Tuning a nanobody against a MoaD/ThiS family protein

An exposed phenylalanine, with a second phenylalanine and a methionine nearby, marks the site this nanobody is modelled against. The target is a MoaD/ThiS family protein from Alphaproteobacteria, and the sequence shown may be just one domain of it. Every structure and binding effect here is computed, and nothing has been measured.

Target: MNLRVSFMGITSSLTGTRELALQIPDTTTLRGLLDDLEQRYGPEFGQRVYRNAKPPRLLQMCTRIFINGNMVDDSALDEILPPPEDGGEYPDVLVFILPAATGG

Starting nanobody: QVQLVESGGGSVQAGGSLRLSCAASGYTDSIIFMAWFRQAPGKGDERVAVILTINGNANYADSVKGRFTISQDNAKNTVYLQMNSLKPEDTALYYCASITLLSGDGGYNNWGQGTQVTVSS

Both chains are numbered sequentially, with no antibody numbering scheme. That phenylalanine is the target's F96, which forms a greasy patch with F66, L94 and M8. In the starting model, the binder covers it with I32 and F33 from CDR1, I54 from CDR2, and I99 and L101 from CDR3. Around the edge, binder R47 hydrogen bonds to the target's G69 backbone and N70, binder N55 to S6, and binder N57 to D92. All mutations are in the binder, and each trial is compared with the parent, meaning the best design so far.

Trial 1. With I54F in place, the binder appears to underperform the parent in predicted binding. I54, in CDR2, rests against the target's M8, whereas the phenylalanine variant cannot be placed reliably. Both side chains are hydrophobic, so the trouble may be the shape of a broad, rigid ring. The parent stays.

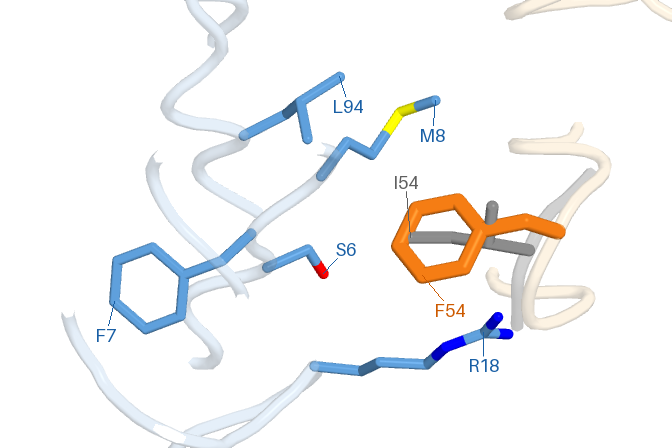
I54F near target S6, M8 and R18, with the old side chain gray, the new one orange and target residues blue. Throughout, dashed lines are the polar contacts of just the one model drawn; the text follows the consensus of the predictions, so the two can differ.

Trial 2. The D105E and G106L double variant may well bind the target less tightly than the parent, going by the prediction. In CDR3, D105 only grazes target M71, and G106 grazes F66 and M71. Both mutations add bulk, but with no dependable model of the complex, neither can be singled out. Both are dropped.

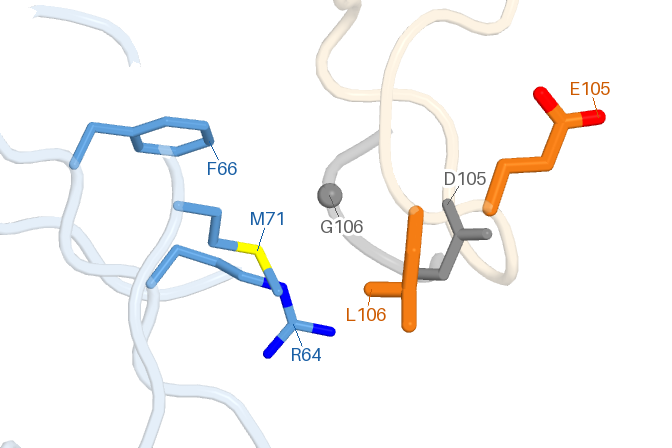
D105E and G106L laid onto the parent's pose, beside target R64, F66 and M71.

Trial 3. The predicted outcome of L52F is a loss of binding to the target. L52, in CDR2, makes only light contact with target S6, D92 and L94, and the variant has no convincing docked position. Light contact need not mean spare room, and leucine's shape may matter here. L52 is kept.

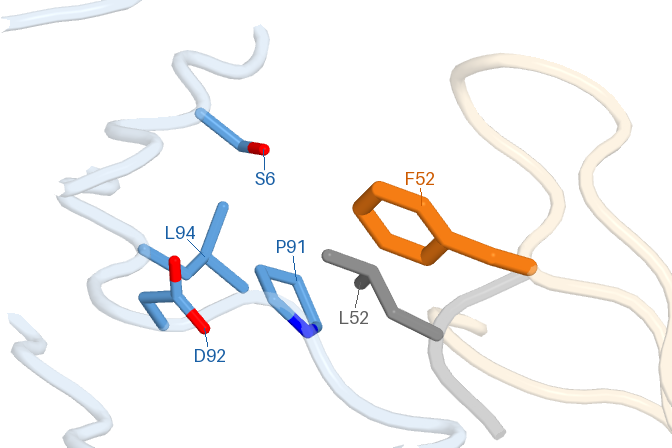
L52F with target S6, D92 and L94.

Trial 4. With L52V and S103G in place, the binder is expected to underperform the parent. Valine shortens the side chain facing target S6, D92 and L94, while glycine removes a CDR3 serine that brushes target L98 and may loosen the loop. The variant's placement is uncertain, and either mutation could be responsible. Neither is kept.

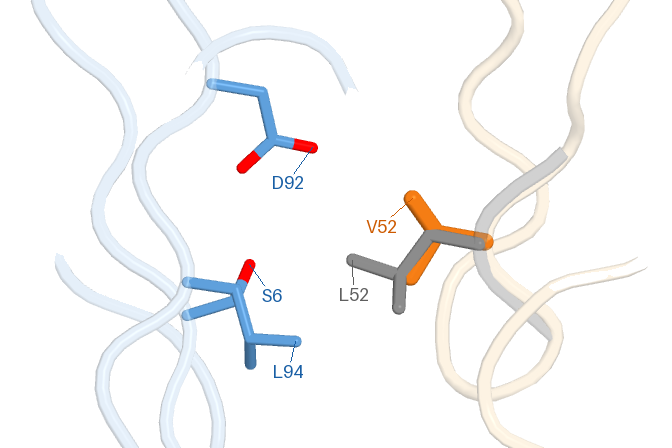
L52V laid onto the parent's pose, next to target S6, D92 and L94.

Trial 5. Taken alone, the I54M variant is predicted to bind more tightly than the parent. Where isoleucine leans on target M8, methionine keeps that contact and also reaches S6 and R18. A long, unbranched hydrophobic chain can probably follow this surface in a way that neither isoleucine nor phenylalanine can. This variant becomes the parent.

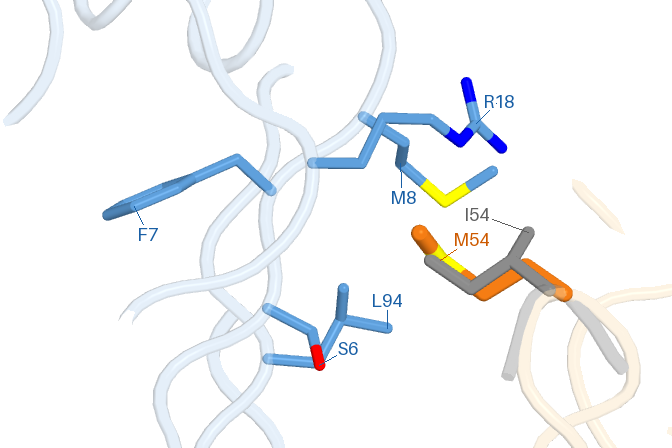
I54M among target S6, M8 and R18.

Trial 6. The computed outcome of I32K with I99V is a large loss of binding. In the parent, I32 sits against target F96 and I99 against F66, and the variant yields no trustworthy complex. Lysine brings a charge to the aromatic patch and valine trims a carbon from its cover. Either could hurt, and this trial cannot separate them. Both isoleucines stay.

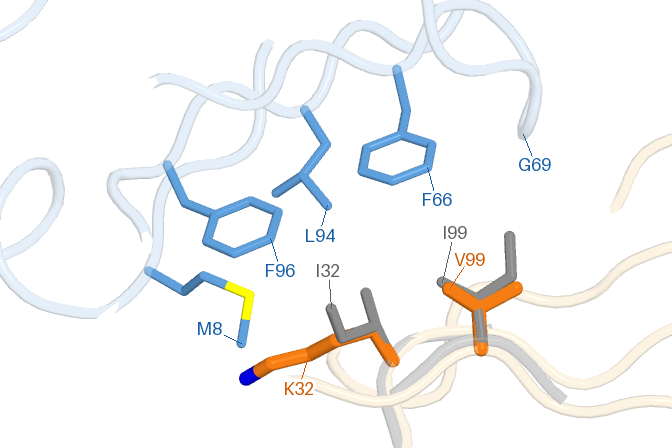
I32K and I99V laid onto the parent's pose, facing target M8, F66 and F96.

Trial 7. With L102N in place, the binder appears to match the parent in predicted binding. L102, in CDR3, just brushes G103 in the target's C-terminal tail, and asparagine makes no lasting contact. This leucine seems to contribute little, so a polar replacement costs little. The parent is unchanged.

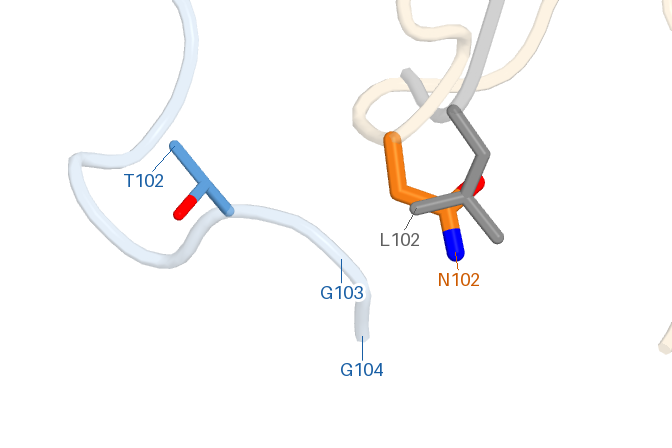
L102N near the target's T102, G103 and G104.

Trial 8. Taken alone, the M54D variant is expected to bind far less tightly than the parent. The methionine lying across target S6, M8 and R18 gives way to a short acid, and no reliable binding geometry emerges. A salt bridge with R18 might look tempting, but this spot seems to need nonpolar surface and reach, and aspartate offers neither. M54 stays.

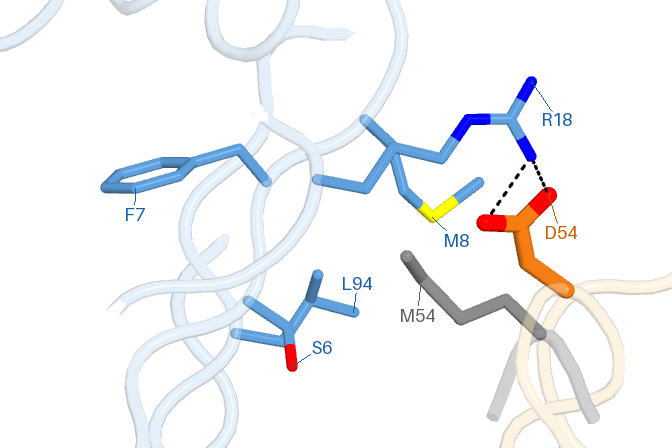
M54D with target S6, M8 and R18.

Trial 9. The modelled outcome of D105N is no real change in binding. Aspartate skims target M71, while asparagine skims both M71 and R64. Removing the negative charge makes little difference even with an arginine nearby, which suggests that this charge does little for the interface. D105 is retained.

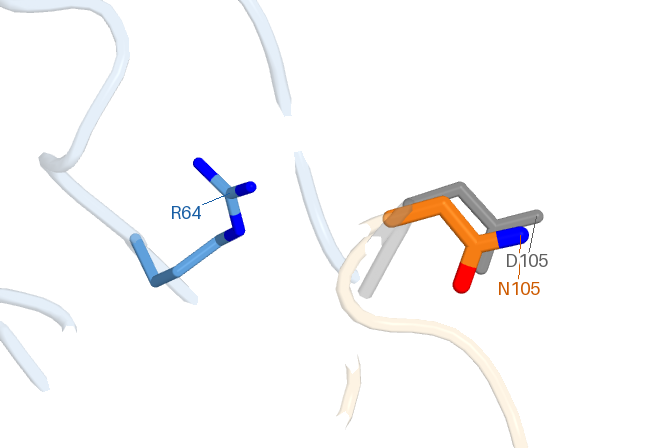
D105N beside target R64.

Trial 10. With L52A in place, the binder falls far behind the parent in predicted binding. Alanine removes most of the side chain that lightly meets target S6, D92 and L94, and the complex can no longer be modelled with confidence. Such faint contacts do not explain so large a loss. Perhaps leucine also supports the shape of CDR2. The mutation is dropped.

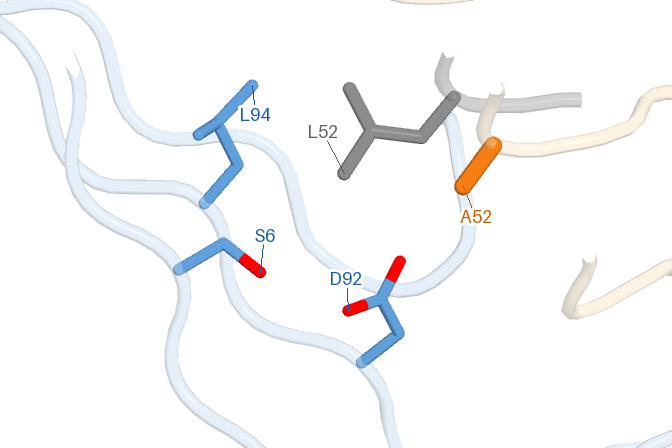
L52A facing target S6, D92 and L94.

Trial 11. Taken alone, the N55R variant is predicted to bind much less tightly than the parent. N55, in CDR2, hydrogen bonds to target S6, while the arginine variant finds no credible placement. Arginine is probably too long to reproduce a bond made by a compact amide, and it brings positive charge toward target R4. N55 stays.

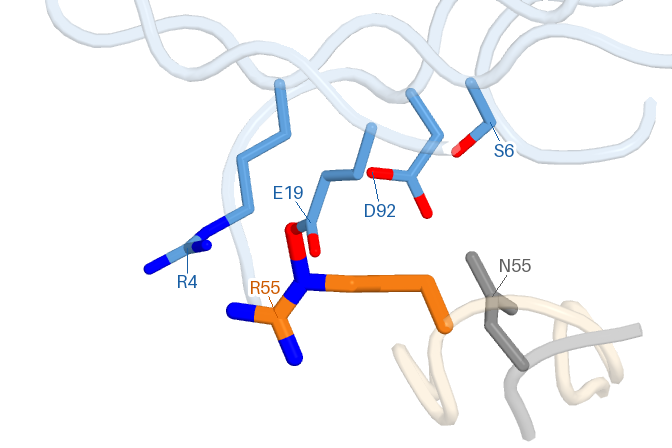
N55R with target R4, S6, E19 and D92.

Trial 12. The expected outcome of Y27D with G106D is no real change in binding. Position 27, in CDR1, has no consistent target contact with either side chain. G106 lightly meets target R64, F66 and M71, whereas aspartate grazes only M71 and forms no salt bridge with R64. Both positions look peripheral, and neither mutation is carried forward.

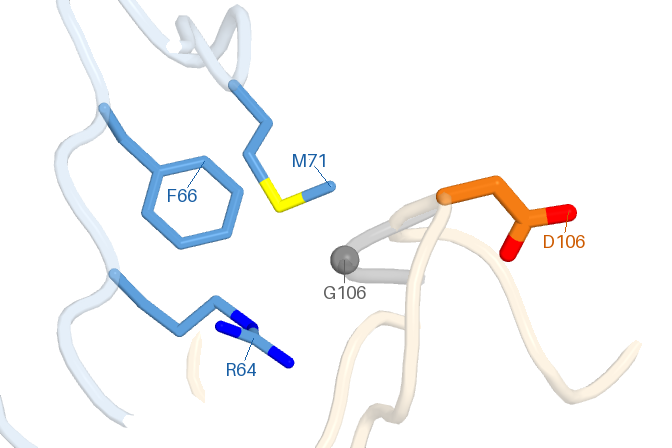
G106D near target R64, F66 and M71.

Trial 13. With L52Y in place, the binder appears to underperform the parent by a wide margin in the prediction. Leucine's light contacts with target S6, D92 and L94 give way to a complex too uncertain to interpret. Variants with larger (F, Y) and smaller (V, A) residues here all lose, though valine comes with a second mutation. That points to a close fit for leucine, which stays.

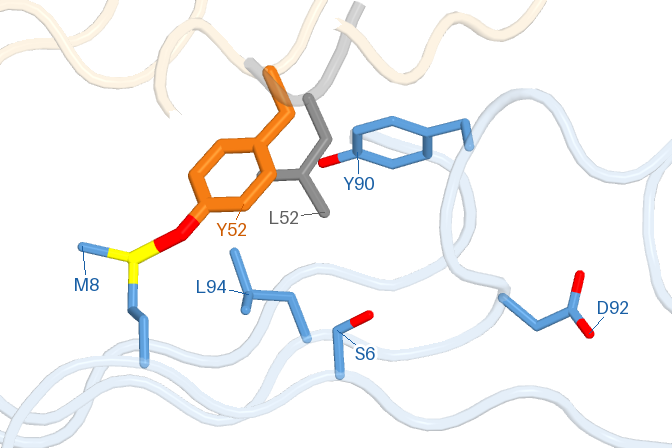
L52Y among target S6, Y90, D92 and L94.

Trial 14. Taken alone, the L102V variant may well bind as tightly as the parent, according to the model. Leucine's glancing contact with target G103 disappears, and valine makes no stable one of its own. With both a polar and a smaller hydrophobic residue tolerated, this side chain probably matters little. The parent stands.

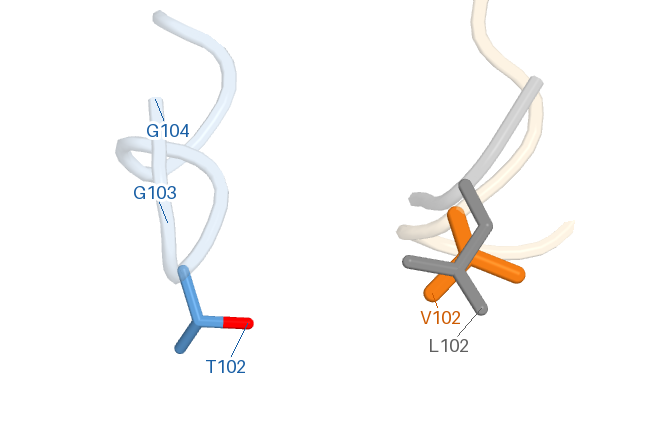
L102V near the target's T102, G103 and G104.

Trial 15. The predicted outcome of G106L is no real change in binding. Glycine only skirts target R64, F66 and M71, while leucine settles against R64, F96 and L98, and binder L101 gains a contact with target P99. However, the backbone hydrogen bond from binder G104 to target R64 is lost, so gains and losses may cancel. This casts suspicion on D105E, or the pairing, in trial 2, although the parent there is different. G106 stays.

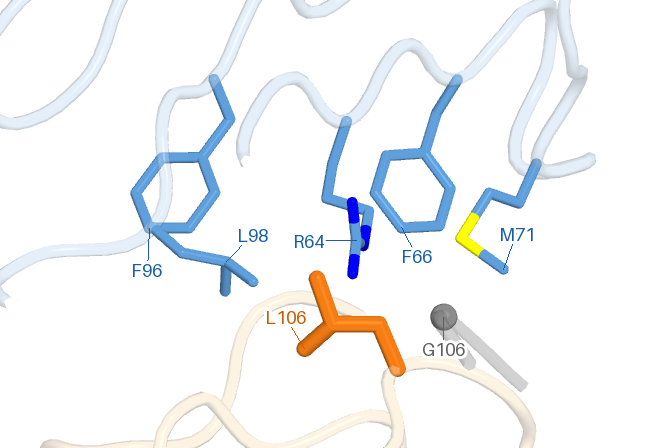
G106L with target R64, F66, F96 and L98.

Trial 16. With N59H in place, the binder is predicted to outbind the parent. This CDR2 position lies against target N68 both before and after, so the contacts do not explain the gain. Histidine offers a larger, flat surface while remaining able to hydrogen bond, which may suit this polar edge. This variant becomes the parent.

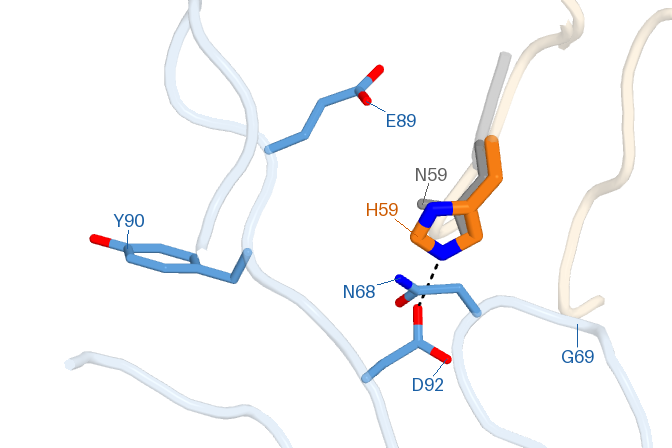
N59H beside target N68, G69 and D92.

Trial 17. The L101T and S103M double variant may well bind more tightly than the parent, by the computed comparison. T101 keeps leucine's contact with target F96. Where S103 only brushes target L98, methionine lies against R64, F66 and F96, though the backbone bond from binder G104 to R64 is lost. Fuller cover of the aromatic patch is a plausible reason, but neither mutation is tested alone, so the credit belongs to the pair. Both are carried forward.

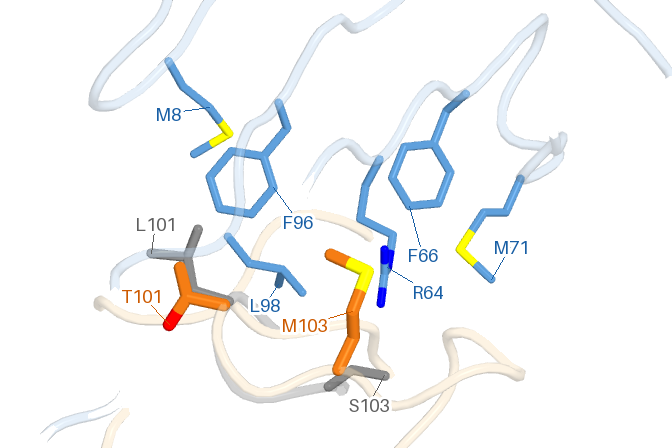
L101T and S103M facing target R64, F66, F96 and L98.

Trial 18. The modelled outcome of N57R is no real change in binding. N57, in CDR2, nestles against target R4 and D92 and hydrogen bonds to both. Arginine gives up those bonds, bonds to the backbone of Y90, and lies along Y90 and D92, while binder N55 picks up a bond to target E19. It looks like an even exchange of polar contacts, and N57 stays.

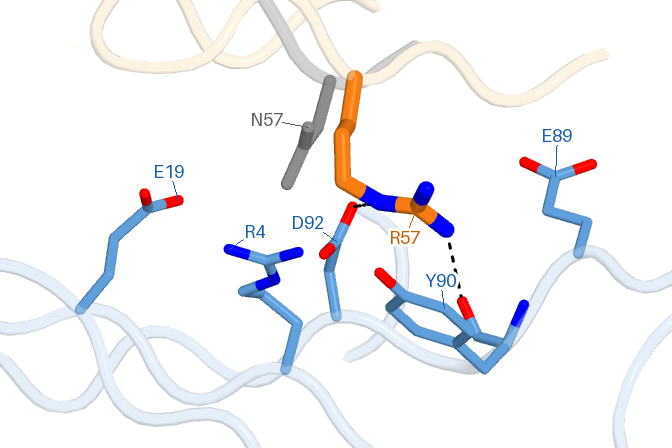
N57R with target R4, E19, Y90 and D92.

Trial 19. With V50P in place, the binder is expected to underperform the parent badly. V50, at the start of CDR2, lightly touches target N68 and G69, and proline holds no steady contact. That small difference hardly accounts for the loss. Proline lacks a backbone NH and restricts the chain, so it may distort the strand leading into the loop. V50 is kept.

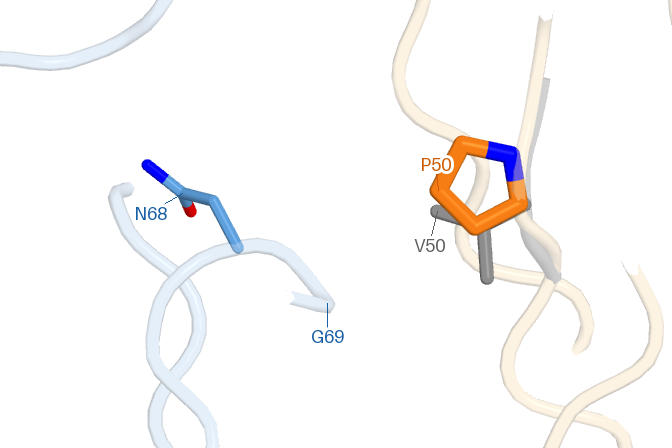
V50P near target N68 and G69.

The best design overall is the one from trial 17, carrying I54M, N59H, L101T and S103M. It is predicted to bind far better than the starting nanobody, and its modelled interface is moderately confident.

Final nanobody: QVQLVESGGGSVQAGGSLRLSCAASGYTDSIIFMAWFRQAPGKGDERVAVILTMNGNAHYADSVKGRFTISQDNAKNTVYLQMNSLKPEDTALYYCASITTLMGDGGYNNWGQGTQVTVSS

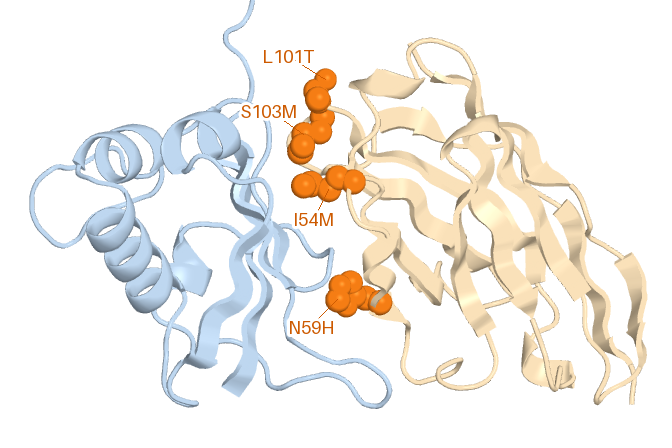
The whole final complex, with the target pale blue, the binder pale orange and the side chains that differ from the start as orange spheres.

So what does this target want? The predictions favor nonpolar cover over its central patch. In the final model, binder I32 meets target M8 and F96, F33 meets F66, G69 and L94, and I99 meets F66. T101 touches F96, and M103 spans R64, F66 and F96. At binder position 54, flexible methionine is preferred, reaching across target S6, M8 and R18.

Around that patch, the predictions favor polar side chains that fit their partners. Binder N55 bonds to target S6, and N57 to R4 and D92, although arginine does about as well at 57. H59 rests against target N68 and E85 and, in the final model, bonds to E85 and D92. Framework R47, never mutated here, bonds to N70 and the backbone of N68 and G69. Binder positions 27, 102, 105 and 106 tolerate some changes without any predicted gain.

The predictions argue against a ring or an acid at 54, arginine at 55, and the pairings of I32K with I99V and D105E with G106L. They also favor keeping leucine at 52 and keeping proline out of 50, even though both positions make only slight contact with the target.